# Side-chain changes in a minibinder against a HEPN AbiU2-like domain-containing protein

Target, a HEPN AbiU2-like domain-containing protein from Alphaproteobacteria: MDNQSTKIAEICECIDHSFGFLVWCDDFARRVDPDDLAFGLARGHELISHATRLHSFLALRKLDDFLSSKTTKADDLVATKLGLDVSEILSGKCFLTSNERQDINKGVAHLTKRLSLDADSEVELKAIVVRSIPIYKRLILELCNLDTSNEAEYWLNKTGKLVQWYNEVLGVAG

Starting binder: MIEVLKEALKQLEKLNKYNDSPVNVSIAYVRFLIDEVEKNPNEKTEKSVRKILEVILHQFSFMVDDDDELIKVLKDFLSQ

Modelled complex:
């Protein structure tokens, strides 16, 4: 798979992973009362949820680097080097605010020391992901226009379906 | 119960061709279920297993056809 197709697959994976906590772990918490779980499983759920939440933030941070199109290396394939209309994709805004970027960086830097990313953090994962849905749709549309391998095209179609289903999952959670 | 969980794990691993978040998360849950059933085979553990498998079944209703082996395994177990 060429360098462009590899980057497209990586971006699709990041979009998928940014939904990981909200679609799977947070939805789990709305359907299962922790008091009903055996202790070891309640602890396992806490570990999986915390790790998945951090992974979702990391995915958002990687997407922010890609969309910011700031590069110190000529061979980095950021969004503008792929010919994407970043201003249109982002509606003239940044993907993450400076505070969001800083809070995510702090949370990720402490991952190996503590699973301690606080639910009271200024960074709110759901708000970022919901805000990102129209950005994801525009990004996927522009990526579909690039010259890609069949495998990258498969990832784009799969990721597009996931983005379309996100609001449906949130609707069924209530 | 262990045999159902091992079969569910096998089916989840077959679905994990593309390293999808819901498949990876479900694999992690099922591995914790197996470990807990082996350590503490009691009624509360069994109830916990059933609740977690119900959530996995619900989540996979978006991803696979109703005739997928994972769905069949989970529905058969949970109907008991």
């Amino acid at each position: 798979m060429d360098n462009q197709s590899t980057k497209i697959a990586e971006i699709c994976e990041c979009i998928d992973h940014s939904f990981g906590f909200l679609v799977w772990c947070d939805d789990f918490a709305r359907r299962v009362d922790p008091d009903d779980l055996a202790f070891g499983l309640a602890r396992g759920h806490e570990l999986i949820s915390h790790a998945t939440r951090l992974h979702s933030f990391l995915a958002l941070r990687k997407l922010d680097d890609f969309l910011s199109s700031k590069t110190t290396k000529a061979d980095d394939l950021v969004a503008t080097k792929l010919g994407l209309d970043v201003s249109e994709i982002l509606s003239g805004k940044c993907f993450l605010t400076s505070n969001e970027r800083q809070d995510i960086n702090k949370g990720v830097a402490h991952l190996t020391k503590r699973l301690s990313l606080d639910a009271d953090s200024e960074v709110e994962l759901k708000a970022i992901v919901v805000r990102s849905i129209p950005i994801y749709k525009r990004l996927i549309l522009e990526l579909c226009n690039l010259d890609t391998s069949n495998e990258a095209e498969y990832w784009l179609n799969k990721t597009g379906k996931l983005v379309q289903w996100y609001n449906e999952v949130l609707g069924v959670a209530g | 119960m262990i045999e159902v969980l091992k079969e569910a794990l096998k089916q989840l691993e077959k679905l994990n061709k593309y390293n999808d978040s819901p498949v990876n998360v479900s694999i992690a849950y099922v591995r914790f279920l197996i470990d807990e059933v082996e350590k503490n085979p009691n009624e509360k553990t069994e109830k916990s297993v059933r609740k977690i498998l119900e959530v996995i079944l619900h989540q996979f209703s978006f991803m696979v056809d109703d005739d997928d082996e994972l769905i069949k395994v989970l529905k058969d177990f949970l109907s008991q």

All structures and effects described here came from computer predictions, and none was measured.

## N19V + H58E

The binder's loop residue Asn19 hydrogen-bonded to the target's Glu13, while His58, in its third helix, lay against the target's Arg31 and hydrogen-bonded to it. Changing both was predicted to impair binding.

Glu58 formed a salt bridge with Arg31, but Val19, whose side chain cannot hydrogen-bond, found no lasting partner. That loss may have outweighed the bridge, though either change could have been responsible.

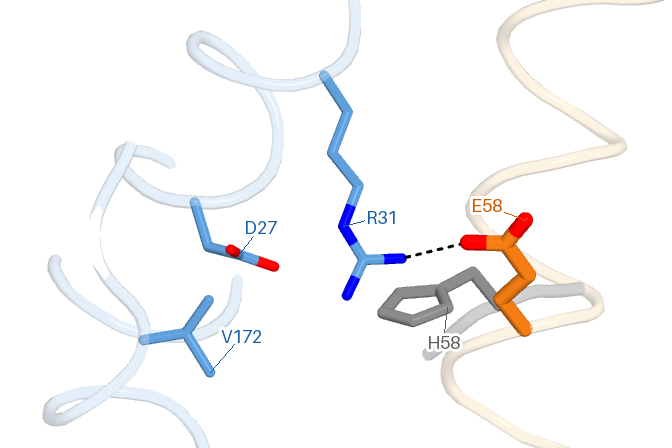
H58E near target Asp27 and Arg31, with the old side chain gray, the new one orange and target residues blue. Only one of the repeated predictions is pictured each time, with dashes for its possible hydrogen bonds; the discussion ignores those that don't recur across predictions.

## Y29I + K44R

Tyr29, in the binder's second helix, rested against the target's Phe28, His45 and Ile48 and hydrogen-bonded to His45. Lys44, in the third, touched target Ala38. Predicted affinity was lower for this variant.

No reliable binding arrangement emerged, so the new contacts were unknown. Losing the broad tyrosine ring seemed a likelier cause than the conservative swap to arginine.

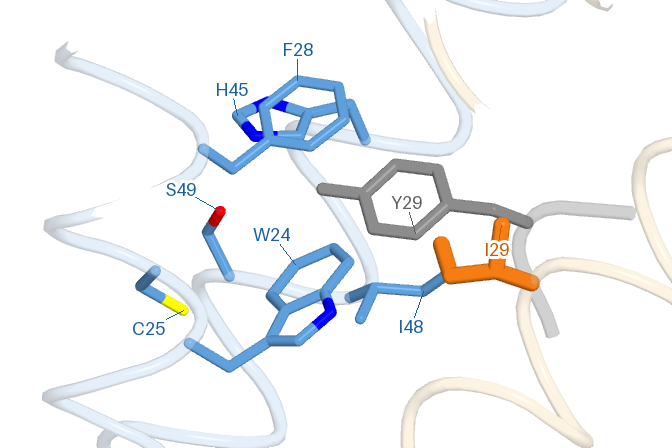
Y29I with target Trp24, Phe28, His45 and Ile48.

## S21L

Ser21, at the start of the binder's second helix, made a backbone hydrogen bond with target Asp16. Leucine here was expected to hurt.

It contacted the target's His17 and Gly20, but the bond to Asp16 disappeared. This close approach between helices probably suited a small polar residue better.

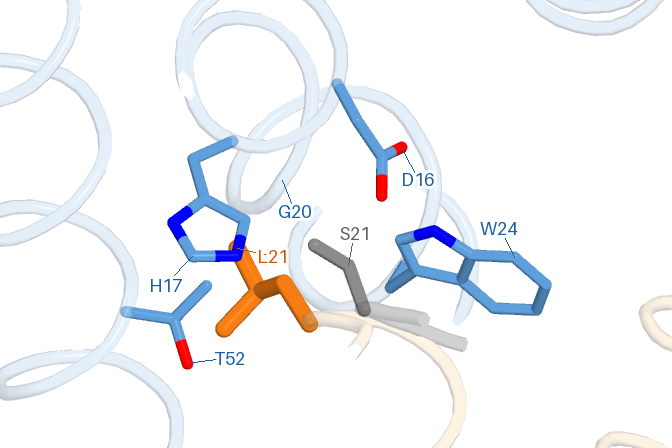
S21L beside target Asp16, His17 and Gly20.

## L33I + K51R

Binder Leu33, in the second helix, leaned on target Leu41, and Lys51, in the third, formed a salt bridge with target Asp36. The pair left predicted affinity about the same and was not kept.

Ile33 only grazed Leu41, and Arg51 traded the bridge for contact with target Val32. The bridge therefore looked dispensable, although opposing effects could have cancelled.

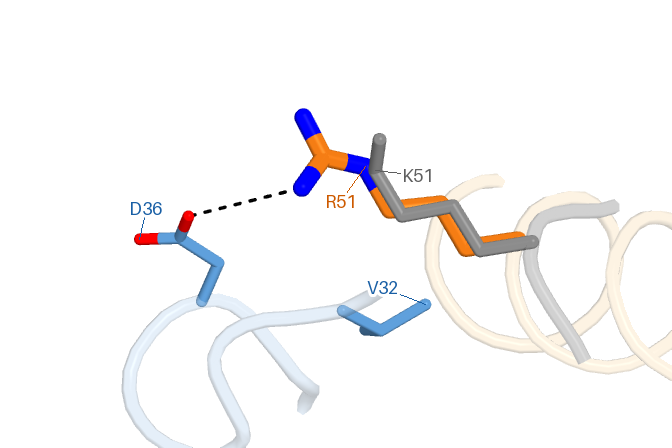
K51R near target Val32 and Asp36.

## V55I + Q59D

In the binder's third helix, Val55 touched the target's Phe28 and Arg31. Gln59 lay against target Trp24 and hydrogen-bonded to its backbone. Replacing them gave a predicted loss.

The binder could not be placed with confidence. Aspartate is shorter than glutamine and lacks its hydrogen-bond donor, and it would also bring negative charge near target Asp27. Crowding by isoleucine remained another possibility.

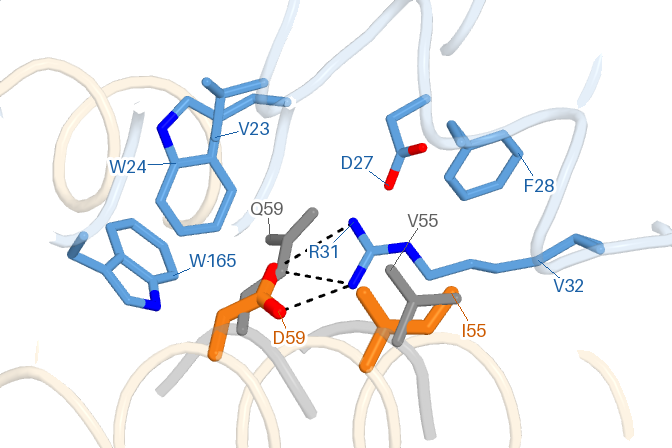
V55I + Q59D with target Trp24, Asp27, Phe28 and Arg31.

## L33M

Binder Leu33, still resting on target Leu41, was changed alone. Methionine was predicted to improve binding, and this variant became the current lead.

Met33 touched the same leucine, so the contacts did not explain the gain. Its flexible, unbranched chain may have fitted more comfortably.

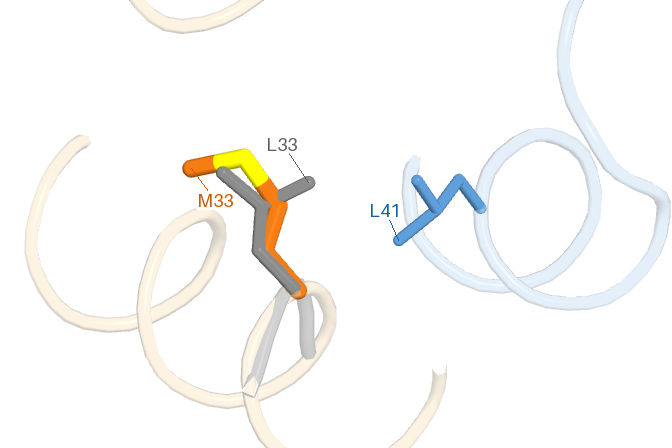
L33M next to target Leu41.

## I52F

Ile52, in the binder's third helix, sat against a hydrophobic patch formed by the target's Phe28, Leu37 and Leu41. Phenylalanine was predicted to diminish binding.

The ring reached the same patch, but its neighbors rearranged. Binder Met33 lost target Leu41, and binder Phe32 moved from target Ile48 toward Gly40 and Leu41. The extra bulk probably disturbed an already good fit.

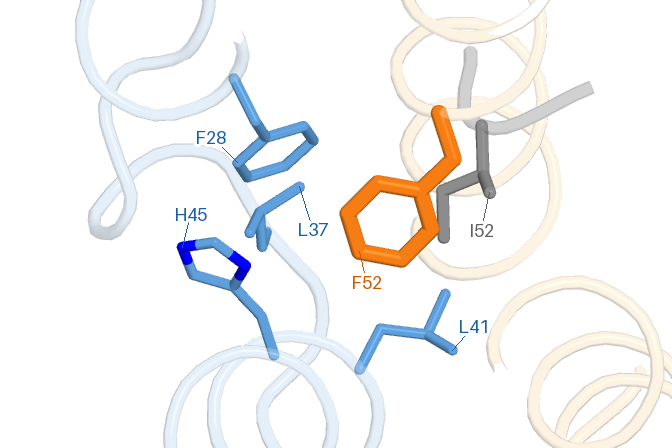
I52F among target Phe28, Leu37, Leu41 and His45.

## E36D + V49Q

Glu36, in the binder's second helix, lay along the target's Ala38, Gly40 and Leu41, while Val49, in the third, just brushed Leu41. The result was a large predicted loss.

Asp36 retained only Leu41, Gln49 remained marginal, and binder Lys44 lost target Ala38. The shorter acid may have lacked reach, or polar glutamine may have disrupted packing between the binder's helices.

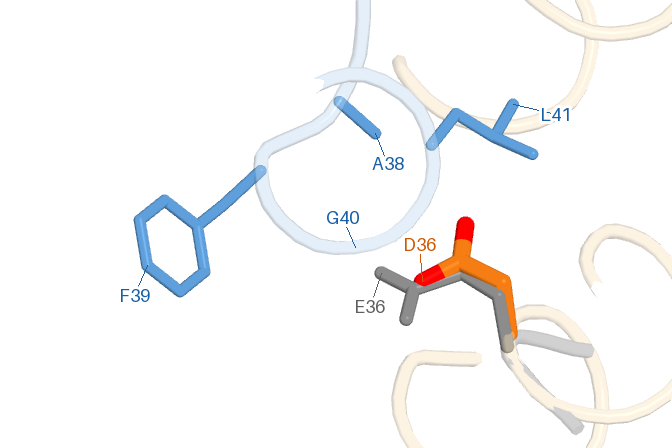
E36D beside target Ala38, Gly40 and Leu41.

## P22V + H58K

Pro22, early in the binder's second helix, touched target Trp24, and His58 still hydrogen-bonded to target Arg31. Together these changes were predicted to boost binding greatly, and both entered the current lead.

Val22 contacted the target's Trp24 and Trp165, while Lys58 stayed against Arg31 without the hydrogen bond. In the nearby binder loop, Tyr18 reached target Glu151, and Asn19 and Asp20 hydrogen-bonded to target Glu13 and Tyr154, respectively. Better hydrophobic contact and a better seated loop were plausible reasons, but neither change was tested alone.

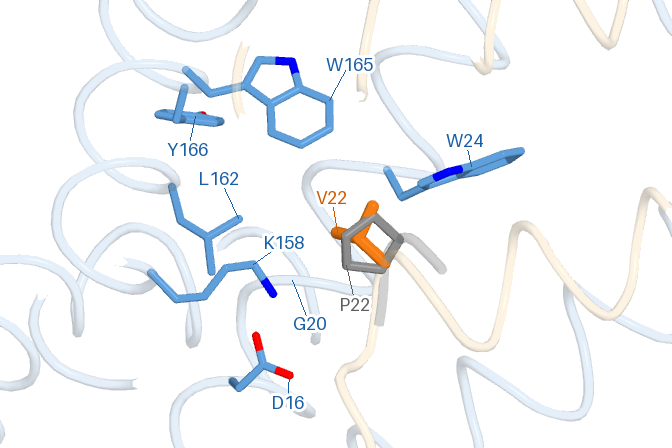
P22V with target Trp24, Trp165 and their neighbors.

## E36I + K58R

Binder Glu36 spanned the target's Ala38, Gly40 and Leu41, and Lys58 rested on target Arg31. With both replaced, predicted affinity was much lower.

Ile36 lost Ala38, as aspartate had, again suggesting that reach mattered. Arg58 formed a salt bridge with target Asp27 but sat close to the positive Arg30 and Arg31, where repulsion may have offset it. The binder's loop also lost its contact with target Glu151 and its hydrogen bond to Tyr154.

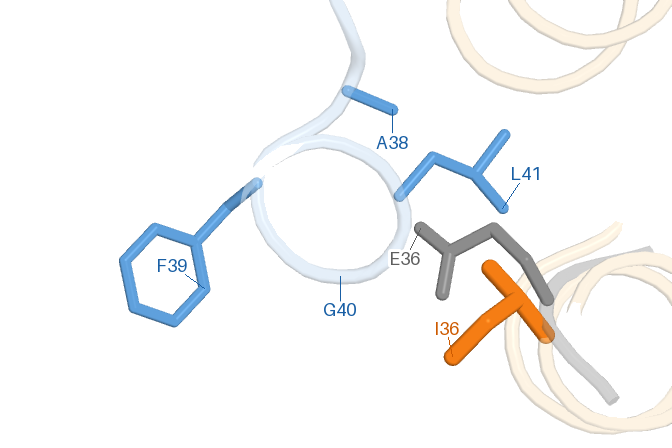
E36I near target Ala38, Gly40 and Leu41.

## V25L + S48E

Val25, in the binder's second helix, touched the target's Phe21 and Trp24. Ser48, in the third, met target Leu37 and hydrogen-bonded to the backbone of Ala38. These changes were expected to hurt badly.

The prediction gave no trustworthy complex. Both replacements were larger and may not have fitted, and glutamate would also have approached target Asp36.

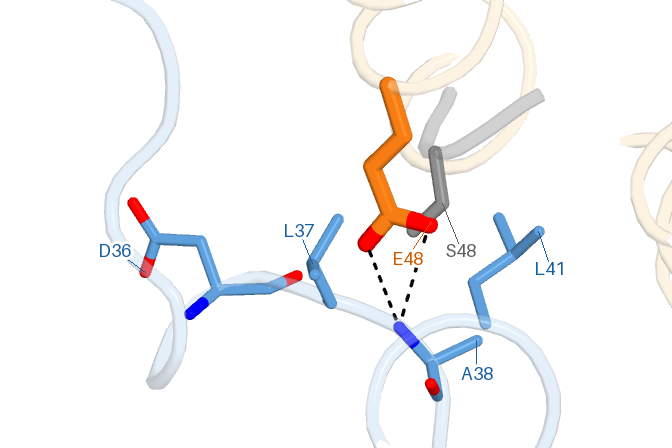
S48E by target Asp36, Leu37 and Ala38.

## Y29S + S48M

Binder Tyr29 contacted the target's Trp24, Phe28, His45 and Ile48, while Ser48 held the loop at target Leu37 and Ala38. This combination was predicted to impair binding severely.

Neither new residue kept a stable contact, the binder shifted position, and its Asn19 lost the bond to target Glu13. Removing a central ring and enlarging a close-fitting serine could each have unseated it.

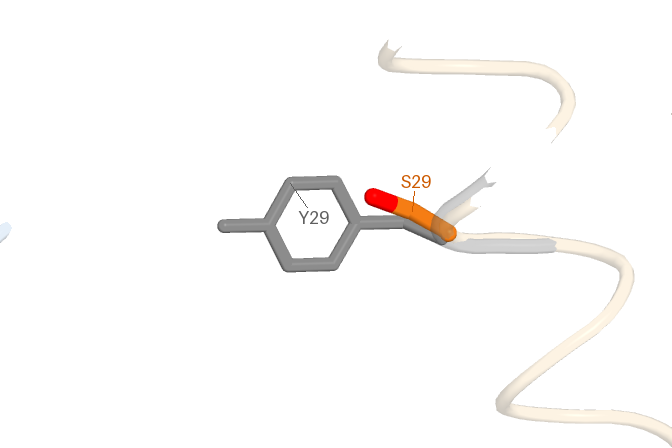
Y29S with the old binder overlaid on the new pose and no target residue near enough to draw.

## F62Y + M63L

Late in the binder's third helix, Phe62 touched target Trp165. Met63 contacted target Lys158 and made a backbone hydrogen bond with Lys161. The pair produced a predicted gain and joined the current lead.

Tyr62 kept Trp165 and added hydrogen bonds to the target's Arg30 and Glu168. Leu63 preserved methionine's contacts and also reached Trp165. The hydroxyl probably suited the charged rim around this tryptophan, though leucine may have contributed too.

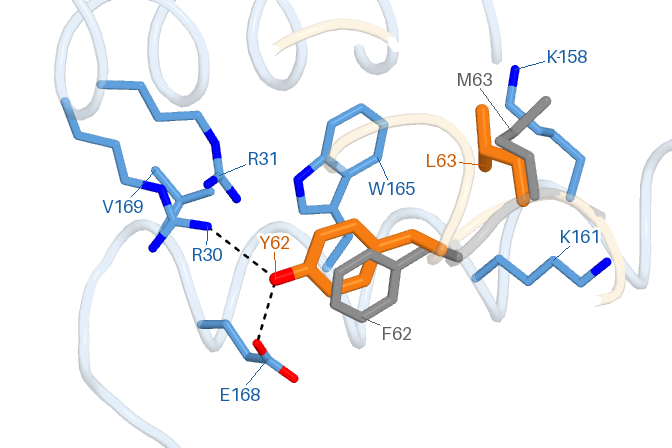
F62Y + M63L with target Arg30, Lys158, Lys161, Trp165 and Glu168.

## V25A + Y29F

Binder Val25 now touched the target's Phe21, Trp24 and Thr52, and Tyr29 retained its broad contacts and its hydrogen bond to target His45. Predicted binding was essentially unchanged, so the current lead stayed.

Ala25 gave up Thr52. Phe29 lost Trp24 and the hydrogen bond but kept Phe28, His45 and Ile48. Given the earlier isoleucine and serine variants, the ring appeared to matter more than its hydroxyl.

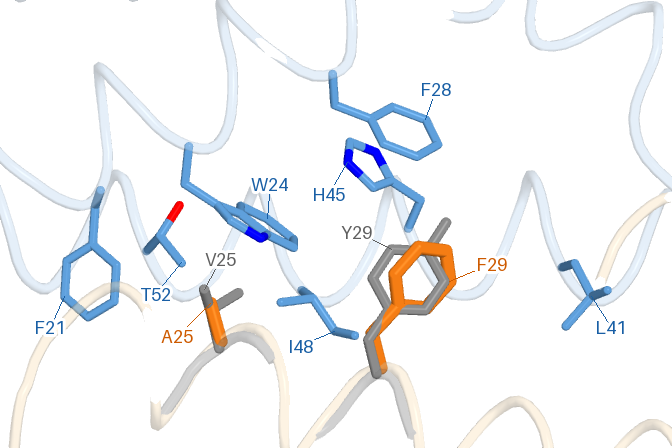
V25A + Y29F with target Phe21, Trp24, Phe28, His45 and Ile48.

## Y18R + K58E

The binder's loop residue Tyr18 lay against the target's Glu151, Tyr154 and Trp155, while Lys58 sat beside the like-charged target Arg31. This variant was predicted to diminish binding and was dropped.

Arg18 kept those neighbors and formed a salt bridge with Glu151. Glu58 touched Arg31 without forming one. Tyrosine may have suited the aromatic patch better, but glutamate at 58 had also featured in an earlier predicted loss.

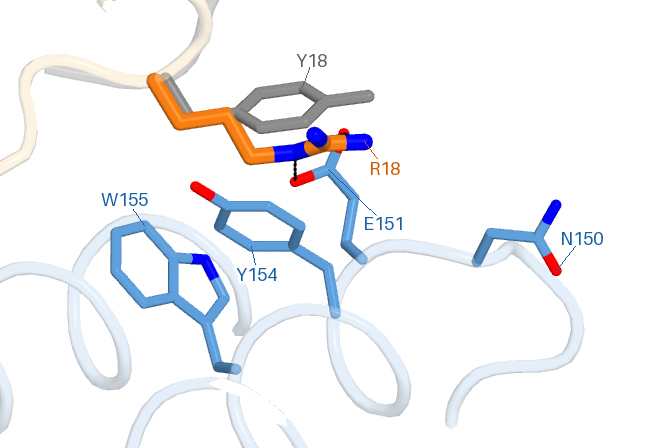
Y18R near target Glu151, Tyr154 and Trp155.

## The resulting design

The best design carried P22V + L33M + H58K + F62Y + M63L. Its interface was modelled confidently, and its predicted affinity was much higher than at the start.

Final binder: MIEVLKEALKQLEKLNKYNDSVVNVSIAYVRFMIDEVEKNPNEKTEKSVRKILEVILKQFSYLVDDDDELIKVLKDFLSQ

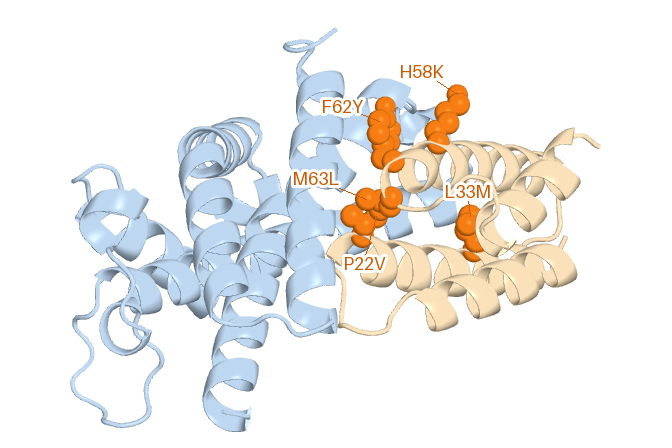
The final complex, with the target pale blue, the binder pale orange and changed side chains as orange spheres.

## What this target wants

The predictions favored hydrophobic contact along the target's helices: an aromatic ring at binder position 29 against Phe28, His45 and Ile48, isoleucine at 52 against Phe28 and Leu37, and valine at 22 against Trp24 and Trp165. Binder Tyr62 and Leu63 added cover for Trp165, with the tyrosine bonding to its charged neighbors. Methionine was favored at 33, although it no longer contacted the target in the final model.

The best models also kept small serines at binder positions 21 and 48, valine or alanine at 25, tyrosine at 18, glutamate at 36, lysine at 58, and hydrogen-bonding amides at 19 and 59. Most of these preferences came from paired changes and remained tentative.

The predictions argued against extra bulk at 21, 25, 48 and 52, removing the ring at 29, and shortening the side chain at 36. They also gave no reason to chase salt bridges, since every variant whose new side chain formed one had lower predicted affinity.